# Designing a minibinder for a gamma-glutamylcyclotransferase family protein

The target is a gamma-glutamylcyclotransferase family protein from Cyanophyceae.

Target sequence: MNGQPVFVYGTLKRGMANHSWLREERYLADTALPGACLYDLGPFPMAVLAPLPTDPSLVHGELFTVRAATLEALDRLEGAPRLFERHWLPLRCGGRAWVYLGRPHQVRHSPRIASGRWQRPGRAEPKRANA

Starting binder: MSNLEKLKELQKELYEAEDDEEKFKETMKEILKLLRENPSLYIIIAYVLQKAAQSLDEKYSKFIQRVTDKIYEVEDKDDEAIKEIAEKLEEFVD

Here is the predicted structure of the unmutated complex.
Amino acid sequence: MNGQPVFVYGTLKRGMANHSWLREERYLADTALPGACLYDLGPFPMAVLAPLPTDPSLVHGELFTVRAATLEALDRLEGAPRLFERHWLPLRCGGRAWVYLGRPHQVRHSPRIASGRWQRPGRAEPKRANA
Amino acid sequence: MSNLEKLKELQKELYEAEDDEEKFKETMKEILKLLRENPSLYIIIAYVLQKAAQSLDEKYSKFIQRVTDKIYEVEDKDDEAIKEIAEKLEEFVD
Repeated sequence: MNGQPVFVYGTLKRGMANHSWLREERYLADTALPGACLYDLGPFPMAVLAPLPTDPSLVHGELFTVRAATLEALDRLEGAPRLFERHWLPLRCGGRAWVYLGRPHQVRHSPRIASGRWQRPGRAEPKRANA
Repeated sequence: MSNLEKLKELQKELYEAEDDEEKFKETMKEILKLLRENPSLYIIIAYVLQKAAQSLDEKYSKFIQRVTDKIYEVEDKDDEAIKEIAEKLEEFVD
């Protein structure tokens, strides 16, 4: 299998605002990232590793394989490593993937999403490409 | 207008200022003013600036990166530190 596994949980998910960055990449599965907490920043979510190893929290999302050029573009889109950091982590499905995570201080003013599932209010609609 | 709505409008103005240096500087000052007045929004503002930096001409992109670098230098402190860096950055734009 050519490509890099990437787990996305926010605006890159199918039906969300930035999914076009993955349009030509292969969707594999819905799965979850264990040991992480999800926060609502408003325009986008941010997942952060849980502080305790026993934390049962899950962040739910979608697994894709992406080409190397797409991974580089995702790093730029996510402002890695300064805005988000890219981590190689085990998923509930048993495989590992790249995941973009925030840091605790970045979410200190944001409410936690207890369900671990991010949905924008009113659900995002697919949009035509802008000029 | 809410702060997030103001930020969205300023983001659009950054893209529209492409070859107008005065417009770019004025827009950056407004964004930094919003940061100074609302330090708890710093990560959303950094996100907006990061997106803009990837789409703009290199000279504006480099200026934005210097701004975000300063914000990141103090991000793990407190809101007062973010307010102080925003004040300094507003003067730098002038």

Every structure and binding effect here, however plausible, is computed rather than measured.

## Trial 1

Q: Binder I43 rests on target L41, L83 and Q106, and binder E75 forms a salt bridge with target R103. What follows from swapping I to V at position 43 and E to K at 75?

A: Predicted affinity is lower. V43 keeps the same partners, but K75 loses the bridge, making the charge reversal the likelier cause.

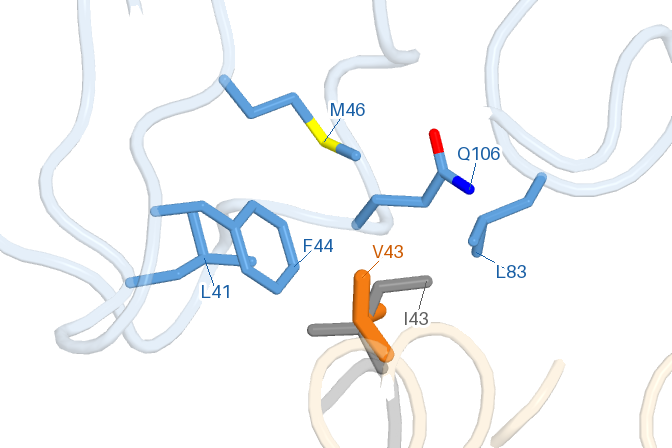
I to V at 43 near target L41, L83 and Q106, with the old side chain gray, the new orange and target residues blue. Dashes in these pictures mark polar contacts in a single prediction; the discussion ignores those that don't recur across predictions.

## Trial 2

Q: Binder S55, in helix 3, has no stable target contact. What about S to E at position 55?

A: The swap scores below the incumbent, still the starting design. E55 only grazes target W21, which hardly explains the drop.

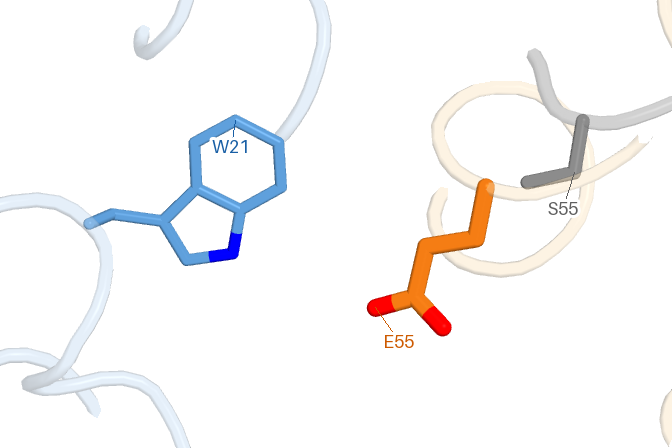
S to E at 55, with target W21.

## Trial 3

Q: Binder Q54 hydrogen-bonds to target R76's backbone and touches L77, while binder Y72 lies against target R82 and L83. How do Q to Y at position 54 and Y to E at 72 fare?

A: They are predicted to be severely damaging, and no reliable bound structure emerges. Crowding at 54 or lost ring packing at 72 could be responsible.

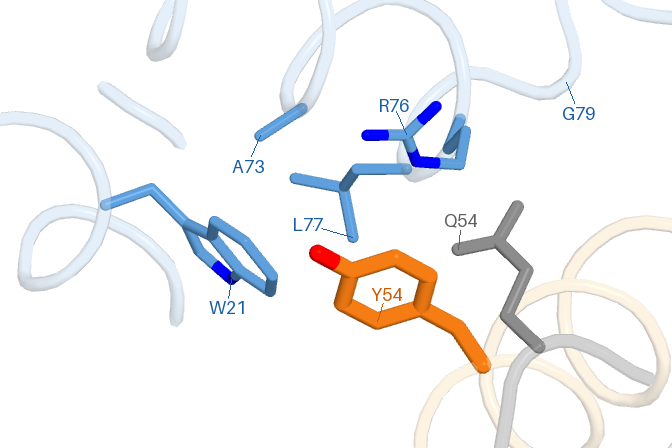
Q to Y at 54, with target W21, R76 and L77.

## Trial 4

Q: What does I to W at position 43 do, where the isoleucine meets target L41, L83 and Q106?

A: Predicted affinity is far lower, and the binder cannot be placed with confidence. Tryptophan is probably too large for this hollow.

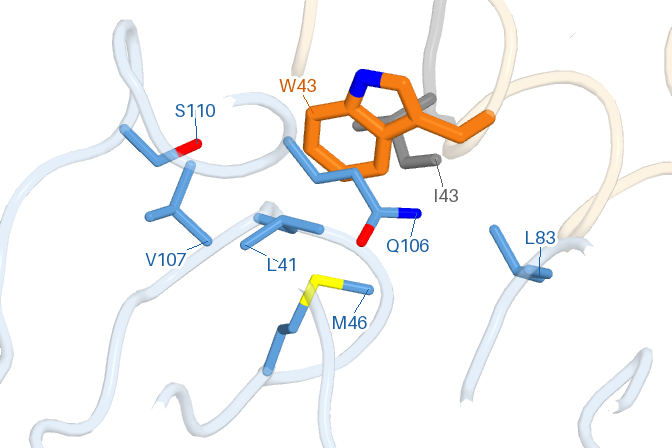
I to W at 43, with target L41, M46, L83 and Q106.

## Trial 5

Q: Binder Q50, in helix 3, leans on target G79. What comes of Q to N at position 50?

A: This is predicted to be advantageous and becomes the incumbent. N50 hydrogen-bonds to target R76's backbone, suggesting that the shorter amide is better placed for that partner.

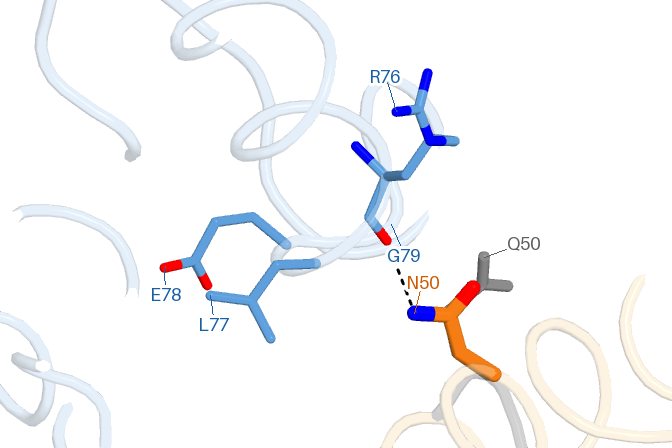
Q to N at 50, with target R76, L77 and G79.

## Trial 6

Q: In the incumbent, I43 contacts target L41, M46, L83 and Q106; Y47 hydrogen-bonds to target N18 and covers F44 and L83; Q54 bonds to target R76's backbone. What about I to V at position 43, Y to K at 47 and Q to N at 54?

A: The trio scores above the incumbent and is carried forward. V43 sits against target L41, F44 and Q106, and N54 keeps the backbone bond. K47 retains the F44 and L83 packing while forming a salt bridge with target E78. All three are smaller and may fit better, but none can be credited alone.

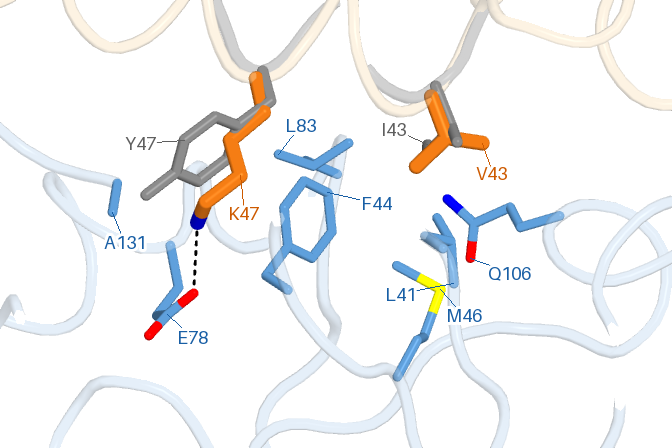
I to V at 43 and Y to K at 47, with target L41, F44, E78 and L83.

## Trial 7

Q: Binder Y72 lies on target R82 and L83, binder D76 skims target H105, and binder K77 has no lasting contact. What happens with Y to N at position 72, D to R at 76 and K to R at 77?

A: Predicted affinity is lower. N72 merely brushes target R82, and both arginines skim H105, with the one at 77 also grazing R108. Lost packing or added positive charge near the target's arginines may be the cost.

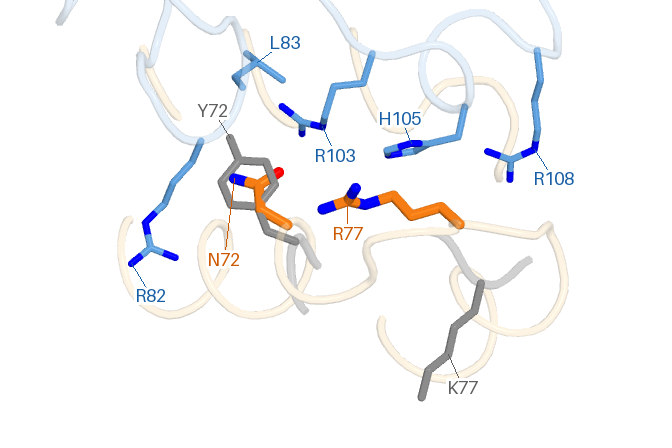
Y to N at 72 and K to R at 77, with target R82, L83, H105 and R108.

## Trial 8

Q: Binder Y15, in helix 1, makes no regular target contact. Does Y to W at position 15 matter?

A: It is predicted to be neutral, so the incumbent stays. W15 also remains unengaged, and a new contact between binder D79 and target H109 brings no evident benefit.

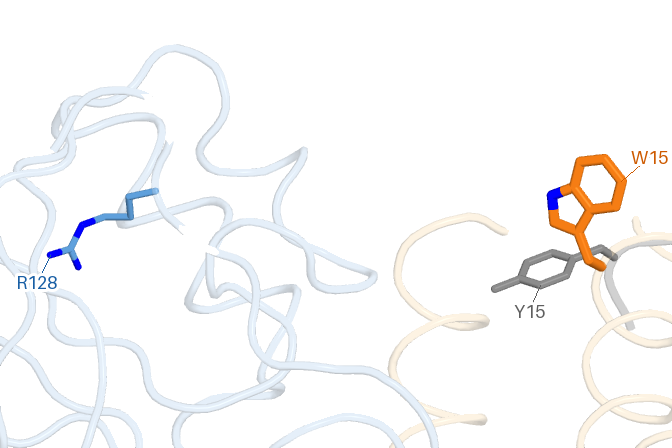
Y to W at 15, with target R128.

## Trial 9

Q: Binder L56, in a loop, has no stable target contact. What about L to W at position 56?

A: It scores far below the incumbent. W56 gains no partner, so contacts offer no explanation; the large ring might disturb the binder's own fold.

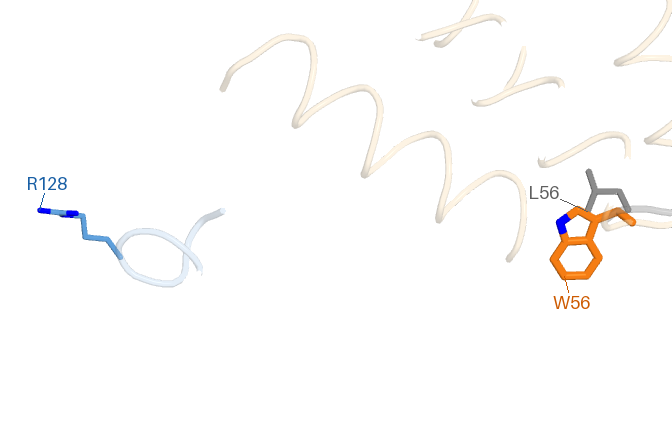
L to W at 56, with target R128.

## Trial 10

Q: Binder Y42 rests on target Q106, while binder E13 and Y15 lack steady partners. How do E to Q at position 13, Y to W at 15 and Y to V at 42 fare?

A: Predicted affinity is much lower. None of the new residues holds the target. Binder D76 gains a backbone bond to target H105, but binder E75 stops packing there and D79 loses a bond to target H109. Since W15 alone is neutral, losing the ring at 42 is a plausible cause.

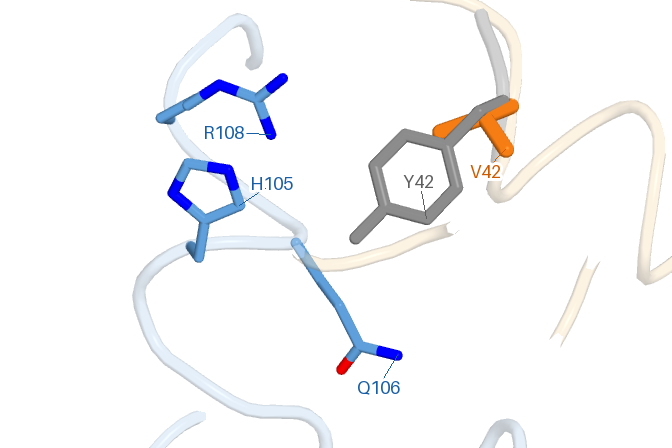
Y to V at 42, with target H105, Q106 and R108.

## Trial 11

Q: Binder E18 has no partner, V43 meets target L41, F44 and Q106, and Y72 meets target R82 and L83. What follows from E to Y at position 18, V to L at 43 and Y to F at 72?

A: The set is predicted to be damaging. Y18 stays unengaged and F72 keeps its partners, while L43 trades target F44 for M46 and L83. Binder Y42 and I44 lose packing, so leucine may displace helix 3.

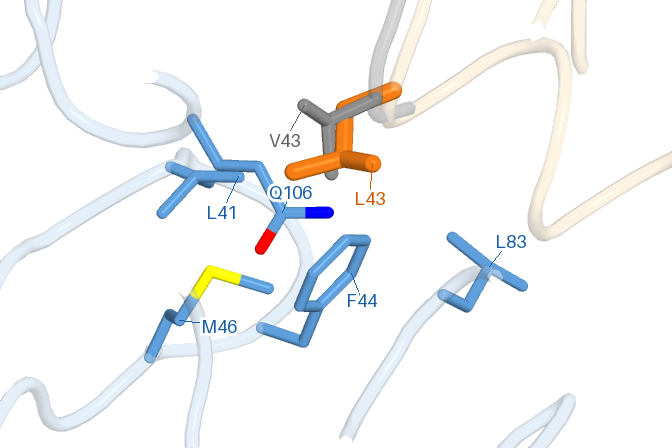
V to L at 43, with target L41, F44, M46 and L83.

## Trial 12

Q: Binder A46 only just reaches target L83, and S55 has no firm contact. What about A to L at position 46 with S to E at 55?

A: Predicted affinity is higher, and both swaps join the incumbent. L46 settles against target L83, binder Y72 gains a hydrogen bond to that residue's backbone, and E55 remains unpaired. The added hydrophobic packing probably helps, since E55 alone scores below the starting design.

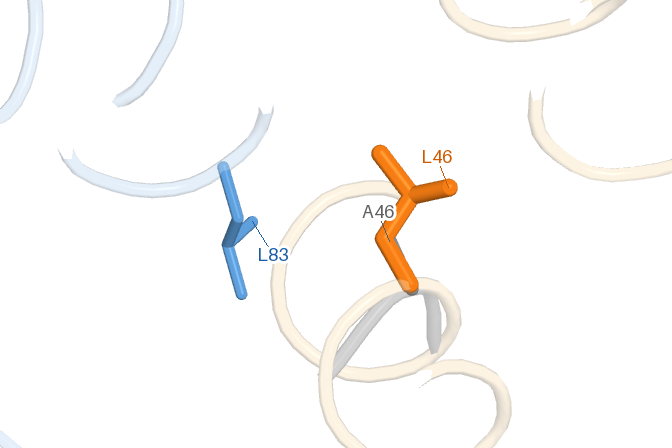
A to L at 46, with target L83.

## Trial 13

Q: Binder K47 lies across target F44 and L83 and pairs with E78. What does K to S at position 47 do?

A: It is predicted to be tolerated, without displacing the incumbent. S47 touches only target F44, and binder L46 loses target L83, while binder D69 gains a salt bridge to target R82. The E78 bridge appears dispensable, or its loss is offset.

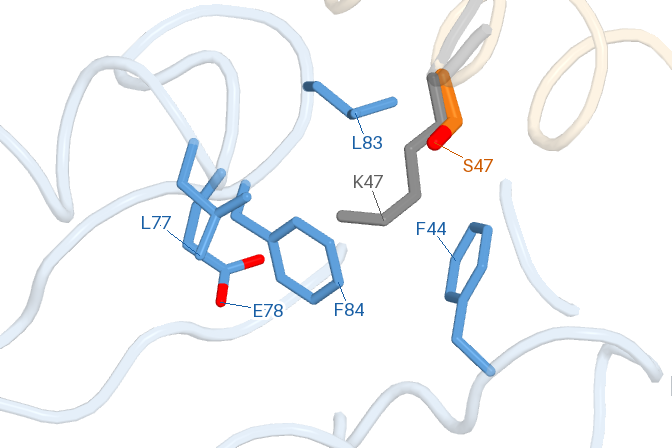
K to S at 47, with target F44, E78 and L83.

## Trial 14

Q: Binder V43 contacts target L41, F44 and Q106; I44 contacts target P43 and F44; K47 contacts target F44, L83 and E78. What comes of V to L at position 43, I to T at 44 and K to F at 47?

A: The result scores far below the incumbent. L43 trades target F44 for L83, T44 adds a bond to target L41's backbone, and F47 reaches target F84 but loses E78. Binder Y42, Y72 and E75 all lose interactions, suggesting that the reshaped helix seats differently.

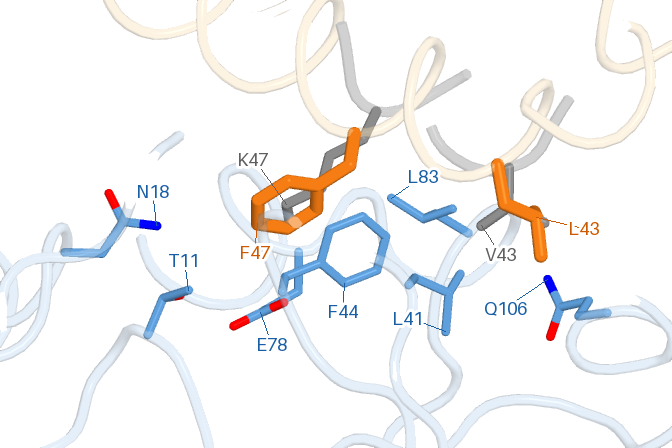
K to F at 47 and V to L at 43, with target L41, F44, L83 and Q106.

## Trial 15

Q: Neither Y15 nor K59 of the binder holds the target. What about Y to W at position 15 and K to P at 59?

A: Predicted affinity is about unchanged, and the incumbent stays. Both positions remain out of contact. Binder D69 gains a bridge to target R82 while E75 loses its bond to target H105, changes that may cancel.

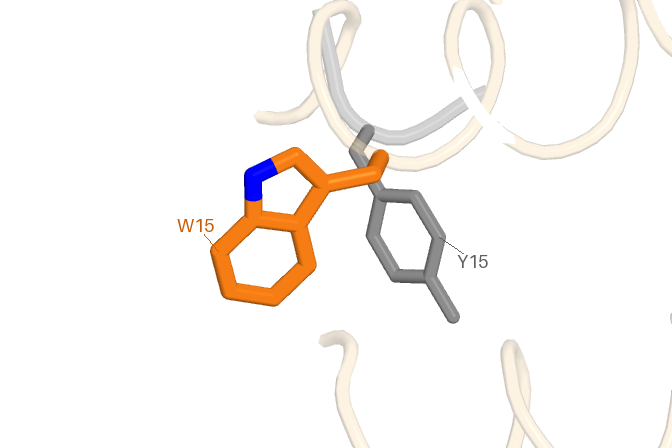
Y to W at 15, with no target residue close enough to draw.

## Trial 16

Q: Binder K47 contacts target F44, L83 and E78, while binder D69 and D78 graze target R82 and R108, respectively. How do K to F at position 47, D to E at 69 and D to G at 78 fare?

A: They score level with the incumbent and are not kept. F47 preserves the packing without the E78 bridge, E69 pairs with target R82, and G78 still only grazes R108. Phenylalanine at 47 is thus unlikely to explain trial 14 by itself.

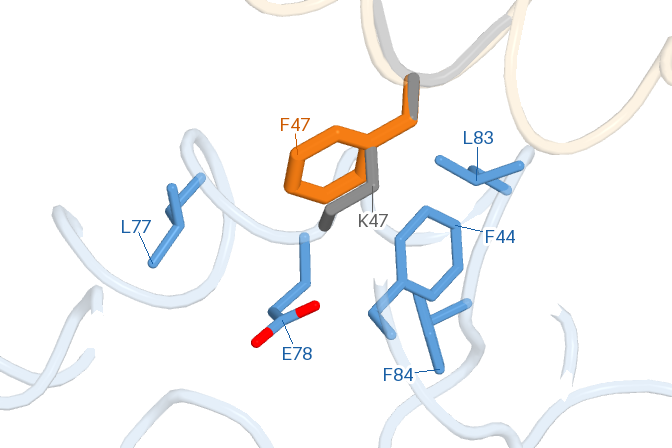
K to F at 47, with target F44, E78 and L83.

## Trial 17

Q: Binder L4 touches target P43, and binder L46 touches target L83. What happens with L to I at position 4 and L to F at 46?

A: The pair is predicted to be highly damaging. I4 loses its contact. F46 reaches target R82 and L83, while binder Y72 loses L83 and Y42 loses target Q106. The ring may crowd out Y72, though the swap at 4 could also contribute.

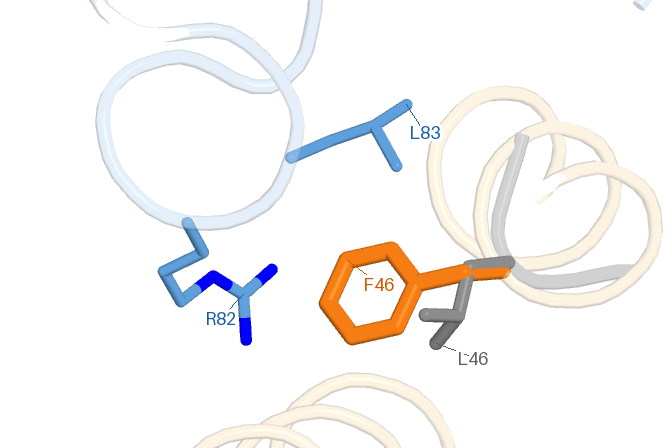
L to F at 46, with target R82 and L83.

## Trial 18

Q: Binder V43 meets target L41, F44 and Q106, D69 skims target R82, and E75 engages target R103 and H105. What about V to A at position 43, D to E at 69 and E to K at 75?

A: Predicted affinity is far lower. E69 pairs with target R82, but A43 scarcely reaches its neighbours, K75 holds nothing, and binder N50 loses its backbone bonds. An underfilled hollow and the reversed charge are both plausible causes.

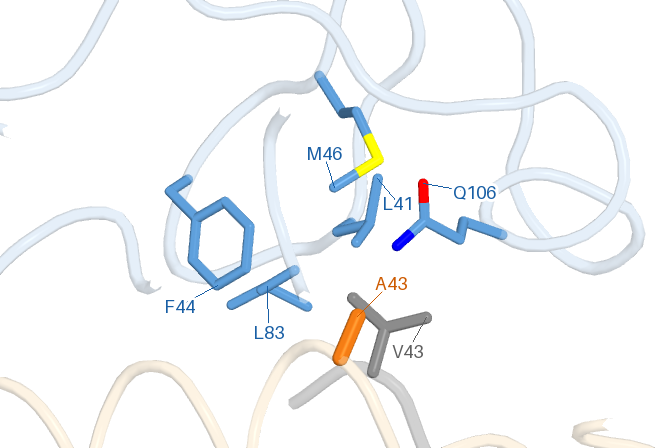
V to A at 43, with target L41, F44, L83 and Q106.

## Trial 19

Q: Binder S40 touches target H109, N50 bonds to the backbone of target R76 and L77, and binder D78 brushes target R108. What follows from S to G at position 40, N to R at 50 and D to Q at 78?

A: The design scores far below the incumbent. G40 hardly reaches H109, Q78 has no partner, and R50 simply leans on target G79. Like glutamine, arginine may be too long for the backbone bonds, though its effect is not isolated.

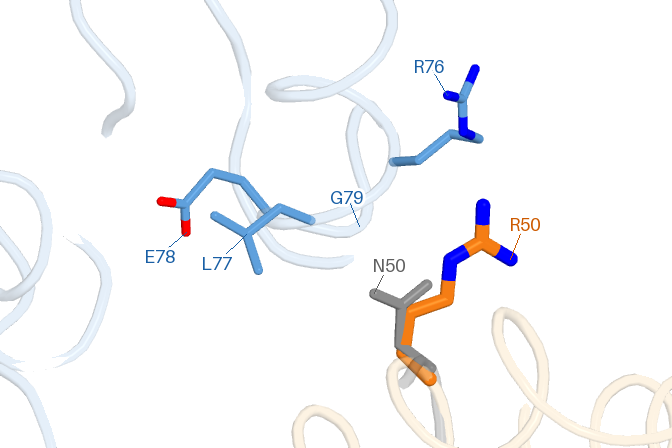
N to R at 50, with target R76, L77 and G79.

## The final design

The best design comes from trial 12 and scores far above the start, with a confidently predicted interface. It carries V43, L46, K47, N50, N54 and E55.

Final binder: MSNLEKLKELQKELYEAEDDEEKFKETMKEILKLLRENPSLYVIILKVLNKAANELDEKYSKFIQRVTDKIYEVEDKDDEAIKEIAEKLEEFVD

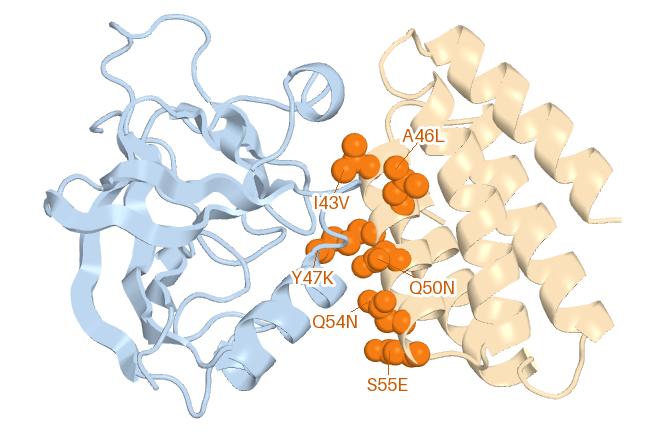
The final complex, with the target pale blue, the binder pale orange and side chains differing from the start as orange spheres.

## What does this target want from a binder?

The predictions favor modest hydrophobic side chains on helix 3 against target L41, P43, F44 and L83: valine at binder position 43, isoleucine at 44 and leucine at 46. Position 47 is more forgiving, accepting lysine, serine or phenylalanine.

They also favor short amides at binder positions 50 and 54, bonding to the target backbone around R76 and L77. Tyrosines at 42 and 72 rest on target Q106 and on R82 and L83, respectively, while acids at 75 and 79 complement target R103 and R108.

The predictions argue against tryptophan at binder positions 43 and 56. Less certainly, because they come with other swaps, they disfavor alanine or leucine at 43, phenylalanine at 46, arginine at 50, lysine at 75 and removing the rings at 42 or 72.